Scientist: What surface does this nanobody cover on its target, an archaeal tetratricopeptide repeat protein?

The target sequence is MEQENHPLDGDLELKAREARVYVIAGEGYLKERWYSQADSCFYNALLLQPDNLDANLGIGQIHLESRAYAKAAERFQKALDLNPEHTRAQKCYTLAMELNAESKDDHTSSIRRIYEADVSEKTVN

The starting nanobody is QVQLVESGGGLVQAGGSLRLSCAASGSISSSSLWGWYRQAPGKQRELVAAILSNGFTVYADSVKGRFTLSRDNAKNTVYLQMNSLKPEDTAVYYCNVFDNRDYWGQGTQVTVSS

Structure prediction before any mutation:
Amino acid sequence: MEQENHPLDGDLELKAREARVYVIAGEGYLKERWYSQADSCFYNALLLQPDNLDANLGIGQIHLESRAYAKAAERFQKALDLNPEHTRAQKCYTLAMELNAESKDDHTSSIRRIYEADVSEKTVN
Amino acid sequence: QVQLVESGGGLVQAGGSLRLSCAASGSISSSSLWGWYRQAPGKQRELVAAILSNGFTVYADSVKGRFTLSRDNAKNTVYLQMNSLKPEDTAVYYCNVFDNRDYWGQGTQVTVSS
Repeated sequence: MEQENHPLDGDLELKAREARVYVIAGEGYLKERWYSQADSCFYNALLLQPDNLDANLGIGQIHLESRAYAKAAERFQKALDLNPEHTRAQKCYTLAMELNAESKDDHTSSIRRIYEADVSEKTVN
Repeated sequence: QVQLVESGGGLVQAGGSLRLSCAASGSISSSSLWGWYRQAPGKQRELVAAILSNGFTVYADSVKGRFTLSRDNAKNTVYLQMNSLKPEDTAVYYCNVFDNRDYWGQGTQVTVSS
């Protein structure tokens, strides 16, 4: 059975309109680097519309700028699940994955080198 | 049928204040979205401020701290208090109410001179 303007559609439209308002506000806060306020706005947009692509992009960007690269990649992947052709999401996903790999390598390598230098020095003595 | 009547616009010097009003005629549900938008010549209409159905207010970055949006439910009216006005605030300001459909006012001109 085809449905046109089901009663629940009006409520869904209100949620979509309010989610858009939250996204606009969140993007403004993000531009000014007010990360906590931006995150709250995008989260509220997702509460109203869980498949909001722009809110996922916003949260991903916050994670990226906070160097939480795995979480950023997760959010950009959600945006790509919604629109695989989204150019910014593709680029940001690739960047987040690359930075995540570099972060793990840098930290792991540095920690191990310090430990191994220490152990080697003790062995010589 | 719902009609929106904006008032309070005008000419003001930079640094000044204006108070816009938007009164709705007819029945507006408690689950409605009220907002102010503005449009300068040759530019797209942009969000200024909104009151969501849960009562939260949301402001565009460009007006935060200078504009205050409030609602008088008994009068079916929203107010936009605009302080510390800048020439960049010059635009036609439109009241919007979403209640199953969009209702728009005719707009009120705000002109901020330097």

Colleague: It covers a helical face. The target's V21, Y22, I24 and A25 offer a hydrophobic patch, with L14 and the charged E13, R17 and E18 to one side and Y29, K31 and E32 to the other. Nanobody numbering here is sequential. The structures are computed, so every effect on binding is a prediction rather than a measurement.

Scientist: The first design is Y59T+N100Q. The binder's Y59 in CDR2 grazes target A25, and N100 in CDR3 grazes target G10. What happens?

Colleague: Predicted affinity increases, making this the running best. T59 has no lasting contact and Q100 still only brushes G10, but the binder's F56 now rests against target Y22. That indirect gain may help, though neither substitution can be credited alone.

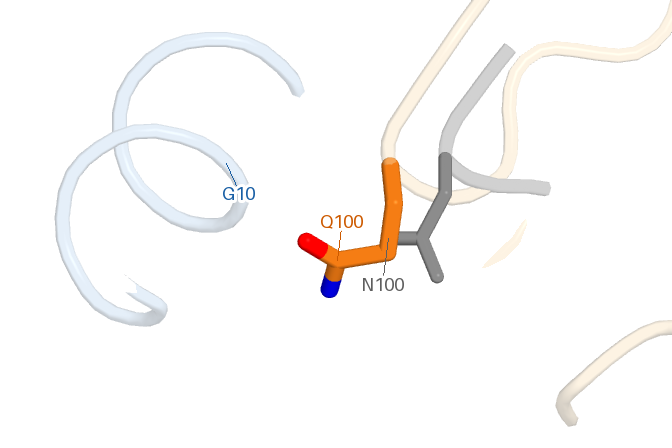
Close-up of N100Q near target G10, with old side chains gray, new ones orange and target residues blue. Only one of the repeated predictions is pictured each time, with dashes for its possible hydrogen bonds; a bond that most other predictions lack is treated as absent in the text.

Scientist: What about S53Y+F56V in CDR2? S53 hydrogen-bonds to target E18, including through the backbone, and F56 lies against target Y22.

Colleague: Predicted binding is far weaker, and no reliable pose emerges. Tyrosine may be too bulky to replace serine beside E18, while valine gives up an aromatic contact.

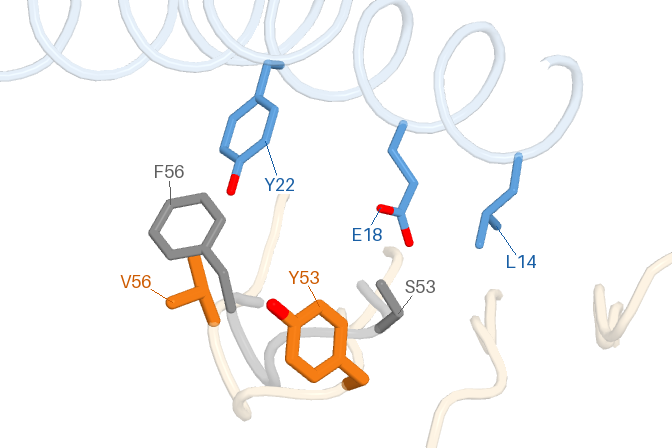
S53Y+F56V overlaid on the earlier pose, with target L14, E18 and Y22.

Scientist: Next is L33F+Q100N. L33 in CDR1 leans on target R17 and E18, and Q100 skims G10.

Colleague: It comes out behind in the prediction. F33 touches R17 and V21 instead, N100 makes a backbone hydrogen bond to target N5, and F56 reaches target A25. The binder's D61 also escapes the like charge of target E32. These changes look mostly helpful, so they leave the decline unexplained.

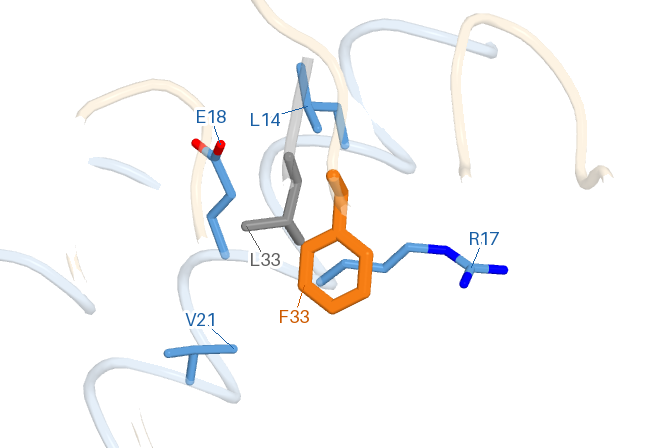
L33F with target L14, R17, E18 and V21.

Scientist: And S32G+V58I? S32 in CDR1 lightly touches target L14 and E18, while V58 in CDR2 sits against target V21 and A25.

Colleague: The predicted effect is strongly negative. G32 has no persistent contact, and I58 adds target Y22 to its neighbors. Glycine may loosen the loop, or isoleucine may fit awkwardly despite touching more.

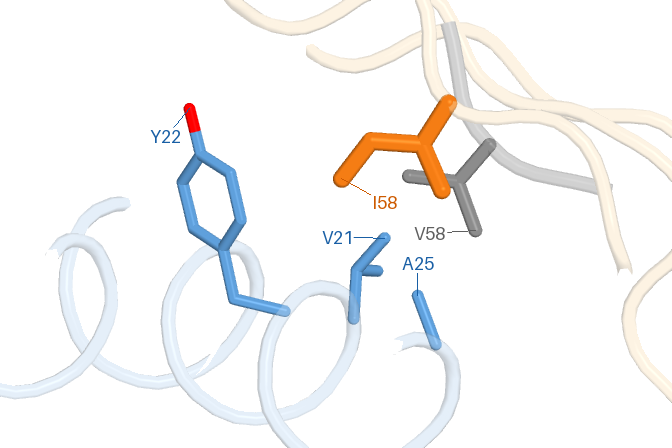
V58I with target V21, Y22 and A25.

Scientist: How does L33G+D102M fare? L33 contacts target R17 and E18, and D102 in CDR3 forms a salt bridge with R17.

Colleague: Predicted affinity decreases sharply, and the binder's placement becomes uncertain. Glycine removes the side chain lying along R17, and methionine cannot pair with its charge, so the arginine probably loses both kinds of support.

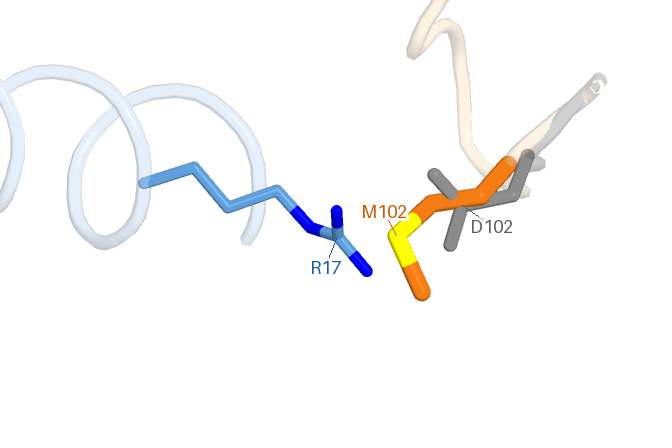
D102M overlaid on the earlier pose, with target R17.

Scientist: Take S31I+V58I. S31 in CDR1 just reaches target L14, and V58 meets target V21 and A25.

Colleague: This is predicted to bind more weakly. I31 still only grazes L14, while I58 trades A25 for Y22. The binder's L52 loses V21, and its N54 loses a hydrogen bond to Y22, suggesting that CDR2 is seated less well.

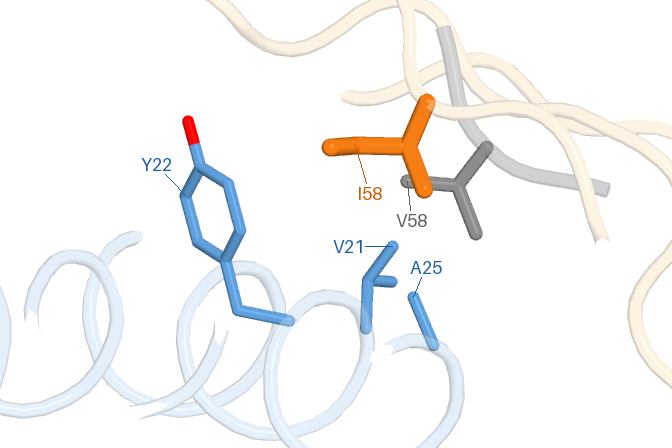
V58I beside target V21, Y22 and A25.

Scientist: What of S31D+V58A, replacing the same serine near target L14 and the same valine on V21 and A25?

Colleague: Predicted binding is stronger, and this becomes the running best. D31 merely brushes L14, and A58 keeps both V21 and A25. F56 gains A25, and Q100 settles against target G10 and hydrogen-bonds to target D11, although L33 and S53 lose their hold on E18. Dropping valine's branch next to the backbone may let the binder reseat, but the aspartate could also contribute.

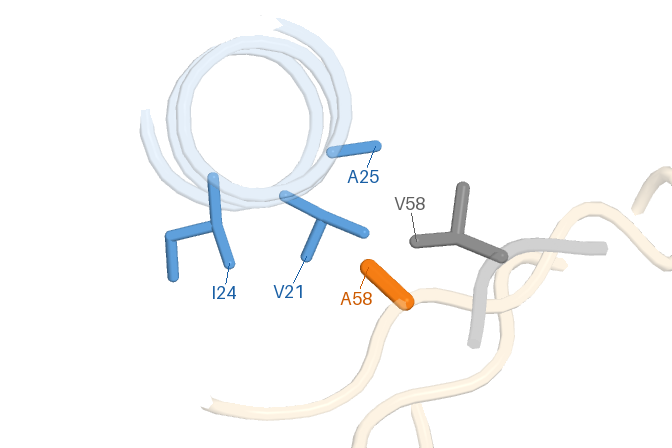
V58A with target V21, I24 and A25.

Scientist: Now N54R+Q100N. N54 in CDR2 hydrogen-bonds to target Y22, and Q100 engages target G10 and D11.

Colleague: It falls far behind in the prediction. R54 finds no steady partner, and N100 hardly reaches G10. Arginine apparently cannot reproduce asparagine's bond to Y22, while shortening glutamine may put D11 out of reach.

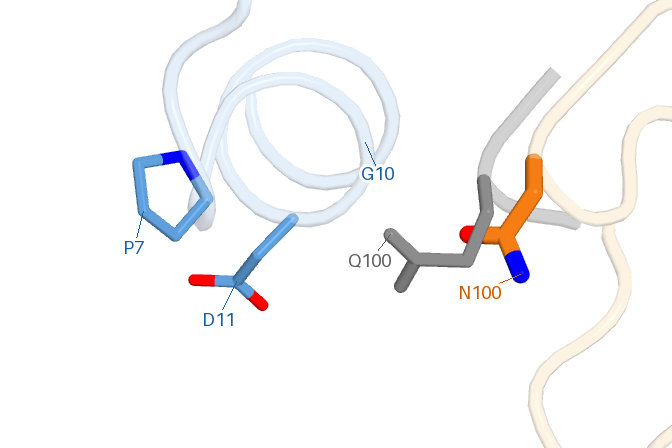
Q100N with target P7, G10 and D11.

Scientist: What does L33A+L52N do? L33 rests on target R17, and L52 in CDR2 spans target E18, V21 and Y22.

Colleague: Predicted affinity drops steeply, with no dependable pose. Shrinking one leucine and making the other polar probably removes much of the hydrophobic contact at the center of the site.

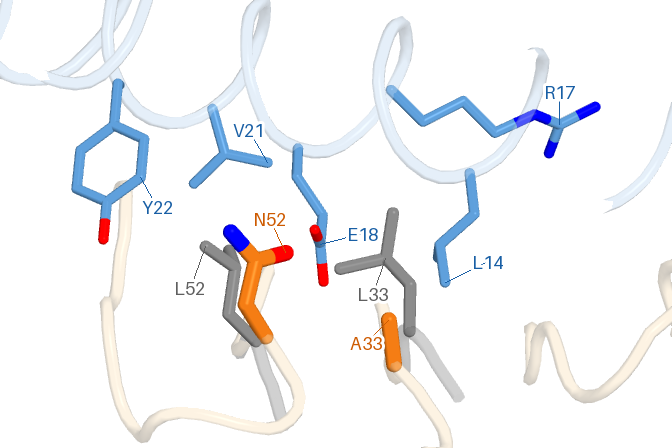
L33A+L52N overlaid on the earlier pose, with target L14, R17, E18, V21 and Y22.

Scientist: Consider N54F+A58N. N54 has its hydrogen bond to target Y22, and A58 nestles against target V21 and A25.

Colleague: Predicted binding is much weaker, and the binder adopts a different pose. F54 only skims target Y29, and N58 retains just V21. The ring cannot supply the hydrogen bond, and a polar amide probably suits the hydrophobic patch poorly.

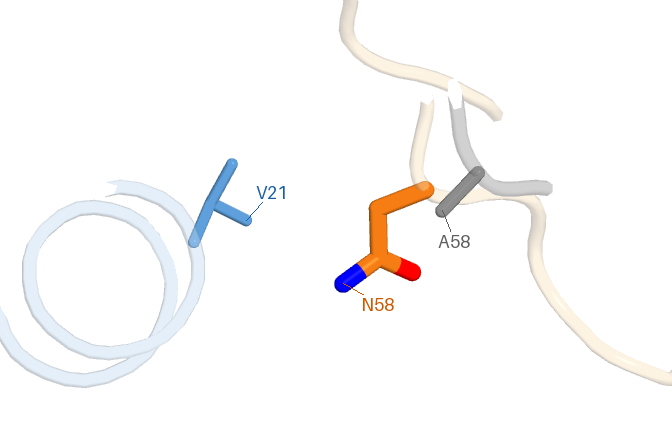
A58N in superimposed binders, with target V21.

Scientist: And N96M+F98W in CDR3? N96 grazes target R17, while F98 lies across target G10, E13, L14 and R17.

Colleague: The predicted effect is negative. M96 has no stable contact, and W98 keeps E13, L14 and R17 but loses G10. S53 regains its bonds to E18, yet Q100 lets go of G10 and D11. The larger ring may nudge that part of CDR3 away.

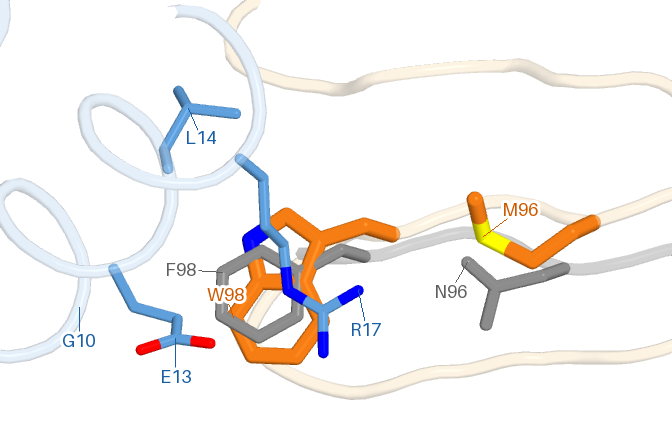
N96M+F98W with target G10, E13, L14 and R17.

Scientist: How about L33Q+S53Y? L33 lies along target R17, and S53 now only brushes target E18.

Colleague: It is predicted to bind far more weakly, and no pose can be trusted. Glutamine puts a polar group in leucine's place, and tyrosine may crowd E18. Both designs containing Y53 lose their pose, though neither isolates it.

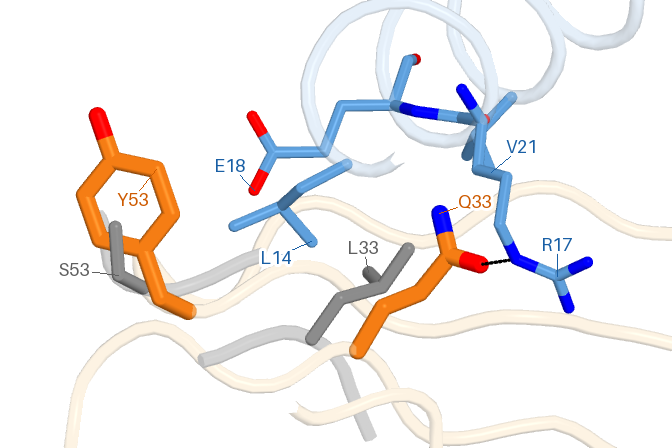
L33Q+S53Y with target L14, R17, E18 and V21.

Scientist: Then S32A+A58V. S32 has no regular target contact at this point, and A58 touches target V21 and A25.

Colleague: Predicted affinity decreases greatly. A32 makes no steady contact and V58 keeps alanine's partners, but the pose shifts. L33 gains E18 and the framework's L47 gains V21, while Q100 slips off G10. Valine's branch may be displacing the binder.

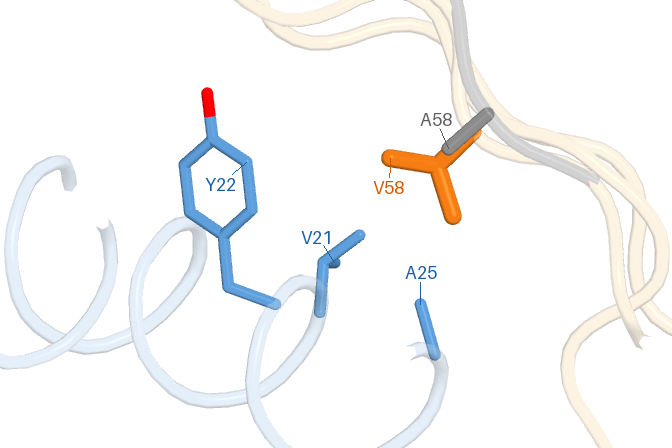
A58V in superimposed binders, with target V21, Y22 and A25.

Scientist: What follows from N54G+D102S? N54 hydrogen-bonds to target Y22, and D102 pairs with target R17.

Colleague: The predicted effect is heavily negative, leaving the pose unresolved. Glycine has no side chain for Y22 and serine no charge for R17, so polar anchors in separate loops are probably lost together.

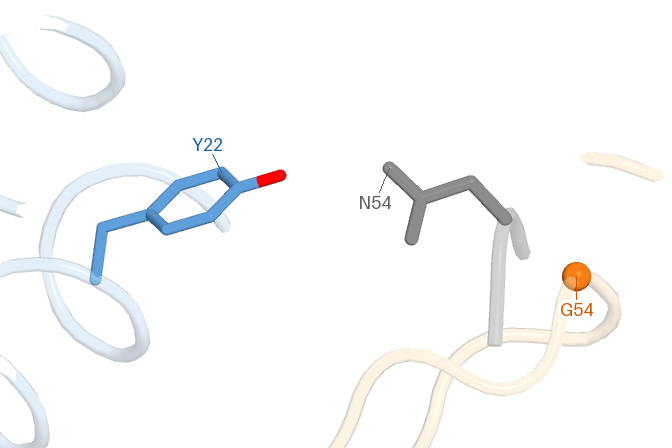
N54G overlaid on the earlier pose, with target Y22.

Scientist: What about D31H+S32A? D31 skims target L14, and S32 has no lasting partner.

Colleague: This comes out ahead in the prediction and becomes the running best. H31 lightly touches L14 and E18, while A32 makes no steady contact. Removing a negative charge near E18 might help, but such faint contacts explain little. Since A32 is tolerated here, A58V looks the likelier cause of the decline with S32A+A58V.

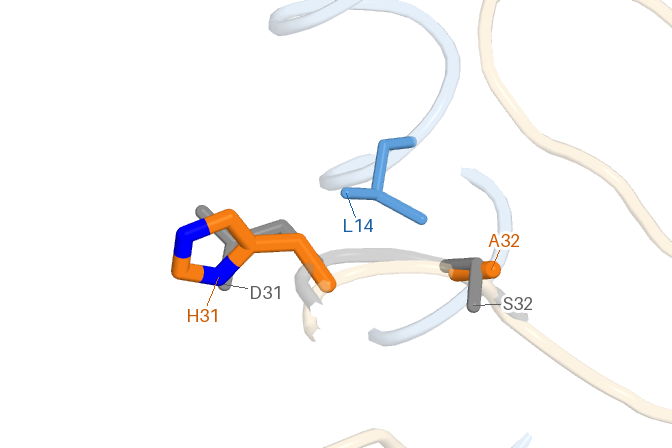
D31H+S32A with target L14.

Scientist: Next, A58Y+D102E. A58 sits on target V21 and A25, and D102 has its salt bridge to target R17.

Colleague: Predicted binding is about the same, so the running best stays. Y58 adds target I24, and E102 lies against R17 while keeping the bridge. L33 and S53 regain E18, but F56 loses V21 and D61 loses a salt bridge to target K31. Gains and losses may cancel. A large ring can apparently fit at position 58, so size alone is not the issue there.

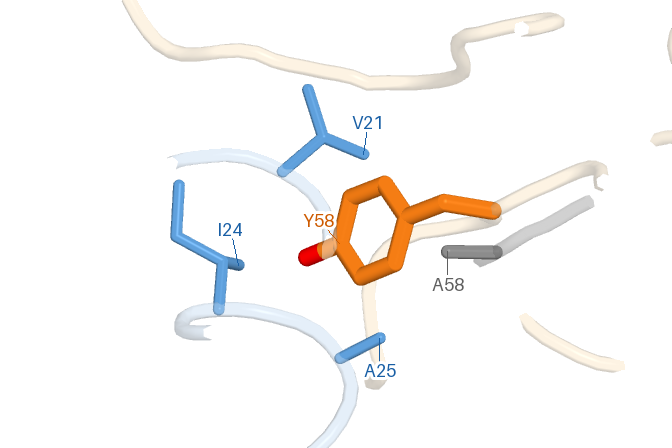
A58Y with target V21, I24 and A25.

Scientist: And L52F+F98S? L52 covers target E18, V21 and Y22, and F98 covers target E13, L14 and R17.

Colleague: Predicted binding is far weaker, and the binder moves to another surface. F52 meets target K91, C92 and L95, while S98 hydrogen-bonds to target T87 and K91 and, through the backbone, to R88. The move suggests that the original site no longer fits, perhaps from losing the CDR3 ring or enlarging the leucine.

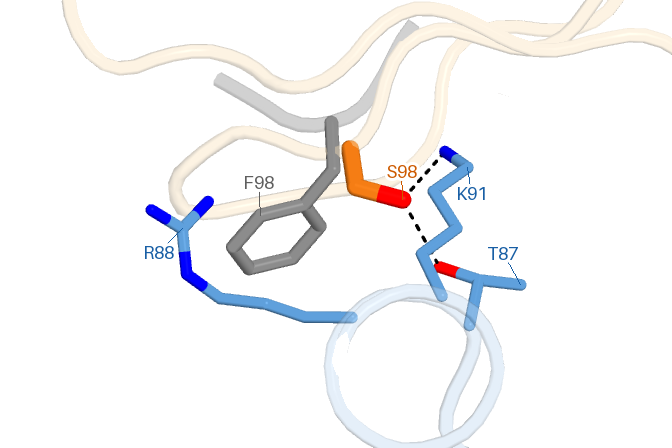
F98S in superimposed binders, with target T87, R88 and K91.

Scientist: How does A58I+T59I do? A58 contacts target V21 and A25, and T59 grazes target I24.

Colleague: It comes out far behind in the prediction, without a credible pose. Isoleucine, like valine, branches next to the backbone and may sit badly at position 58, although I59 could share the responsibility.

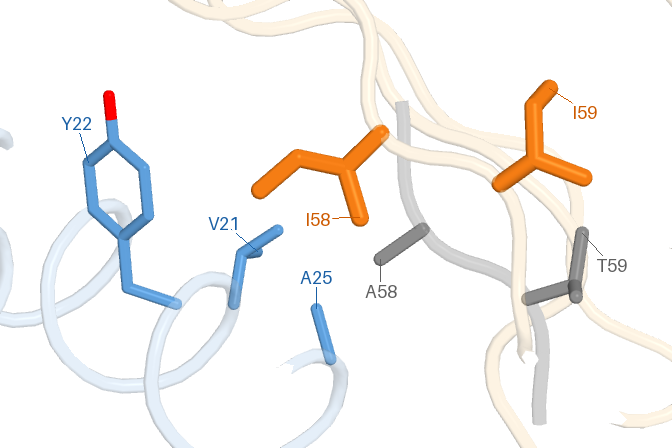
A58I+T59I with target V21, Y22 and A25.

Scientist: What about F98G+D102T? F98 rests on target E13, L14 and R17, and D102 balances the charge of R17.

Colleague: Predicted affinity decreases drastically, and the placement is again uncertain. With neither the ring nor the acid, CDR3 probably has little left to hold this end of the helix.

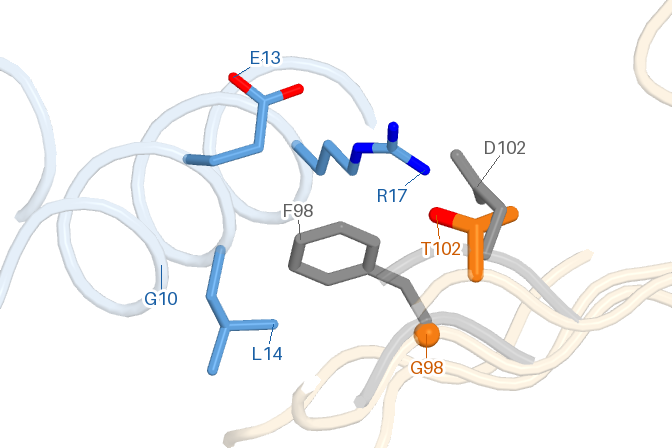
F98G+D102T overlaid on the earlier pose, with target G10, E13, L14 and R17.

Scientist: Which design is best overall?

Colleague: The one carrying S31H+S32A+V58A+Y59T+N100Q. It is predicted to bind far more tightly than the starting nanobody, with a confidently modeled interface.

Its sequence is QVQLVESGGGLVQAGGSLRLSCAASGSISSHALWGWYRQAPGKQRELVAAILSNGFTATADSVKGRFTLSRDNAKNTVYLQMNSLKPEDTAVYYCNVFDQRDYWGQGTQVTVSS

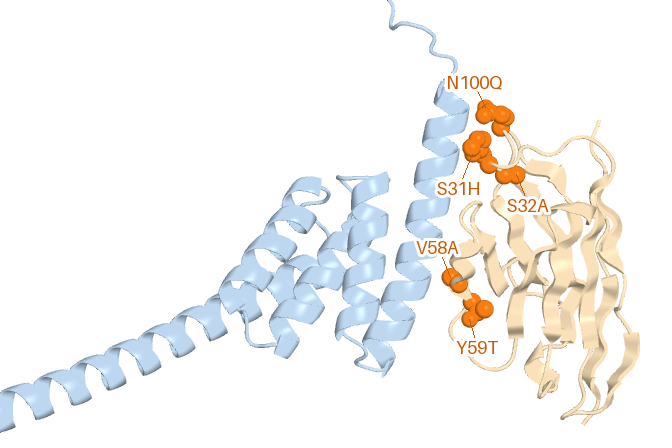
The whole final complex, with the target pale blue, the binder pale orange and side chains that differ from the start as orange spheres.

Scientist: So what does this target want from a binder?

Colleague: The predictions favor hydrophobic cover for the target's V21, Y22 and A25, shared among the binder's A50, L52, F56 and A58. At target R17 they favor leucine at binder position 33, phenylalanine at 98, which also covers E13 and L14, and an acid at 102, either aspartate or glutamate. Around the edges, binder N54 hydrogen-bonds to target Y22, binder Q100 reaches target D11, and binder D61 pairs with target K31.

They disfavor shrinking the central hydrophobic side chains or making them polar, removing the charge at 102, replacing N54, and putting tyrosine at 53. At 58, alanine is favored and tyrosine tolerated, while valine, isoleucine and asparagine appear in designs with weaker predicted binding. Because the substitutions come in pairs, each of these preferences remains an inference.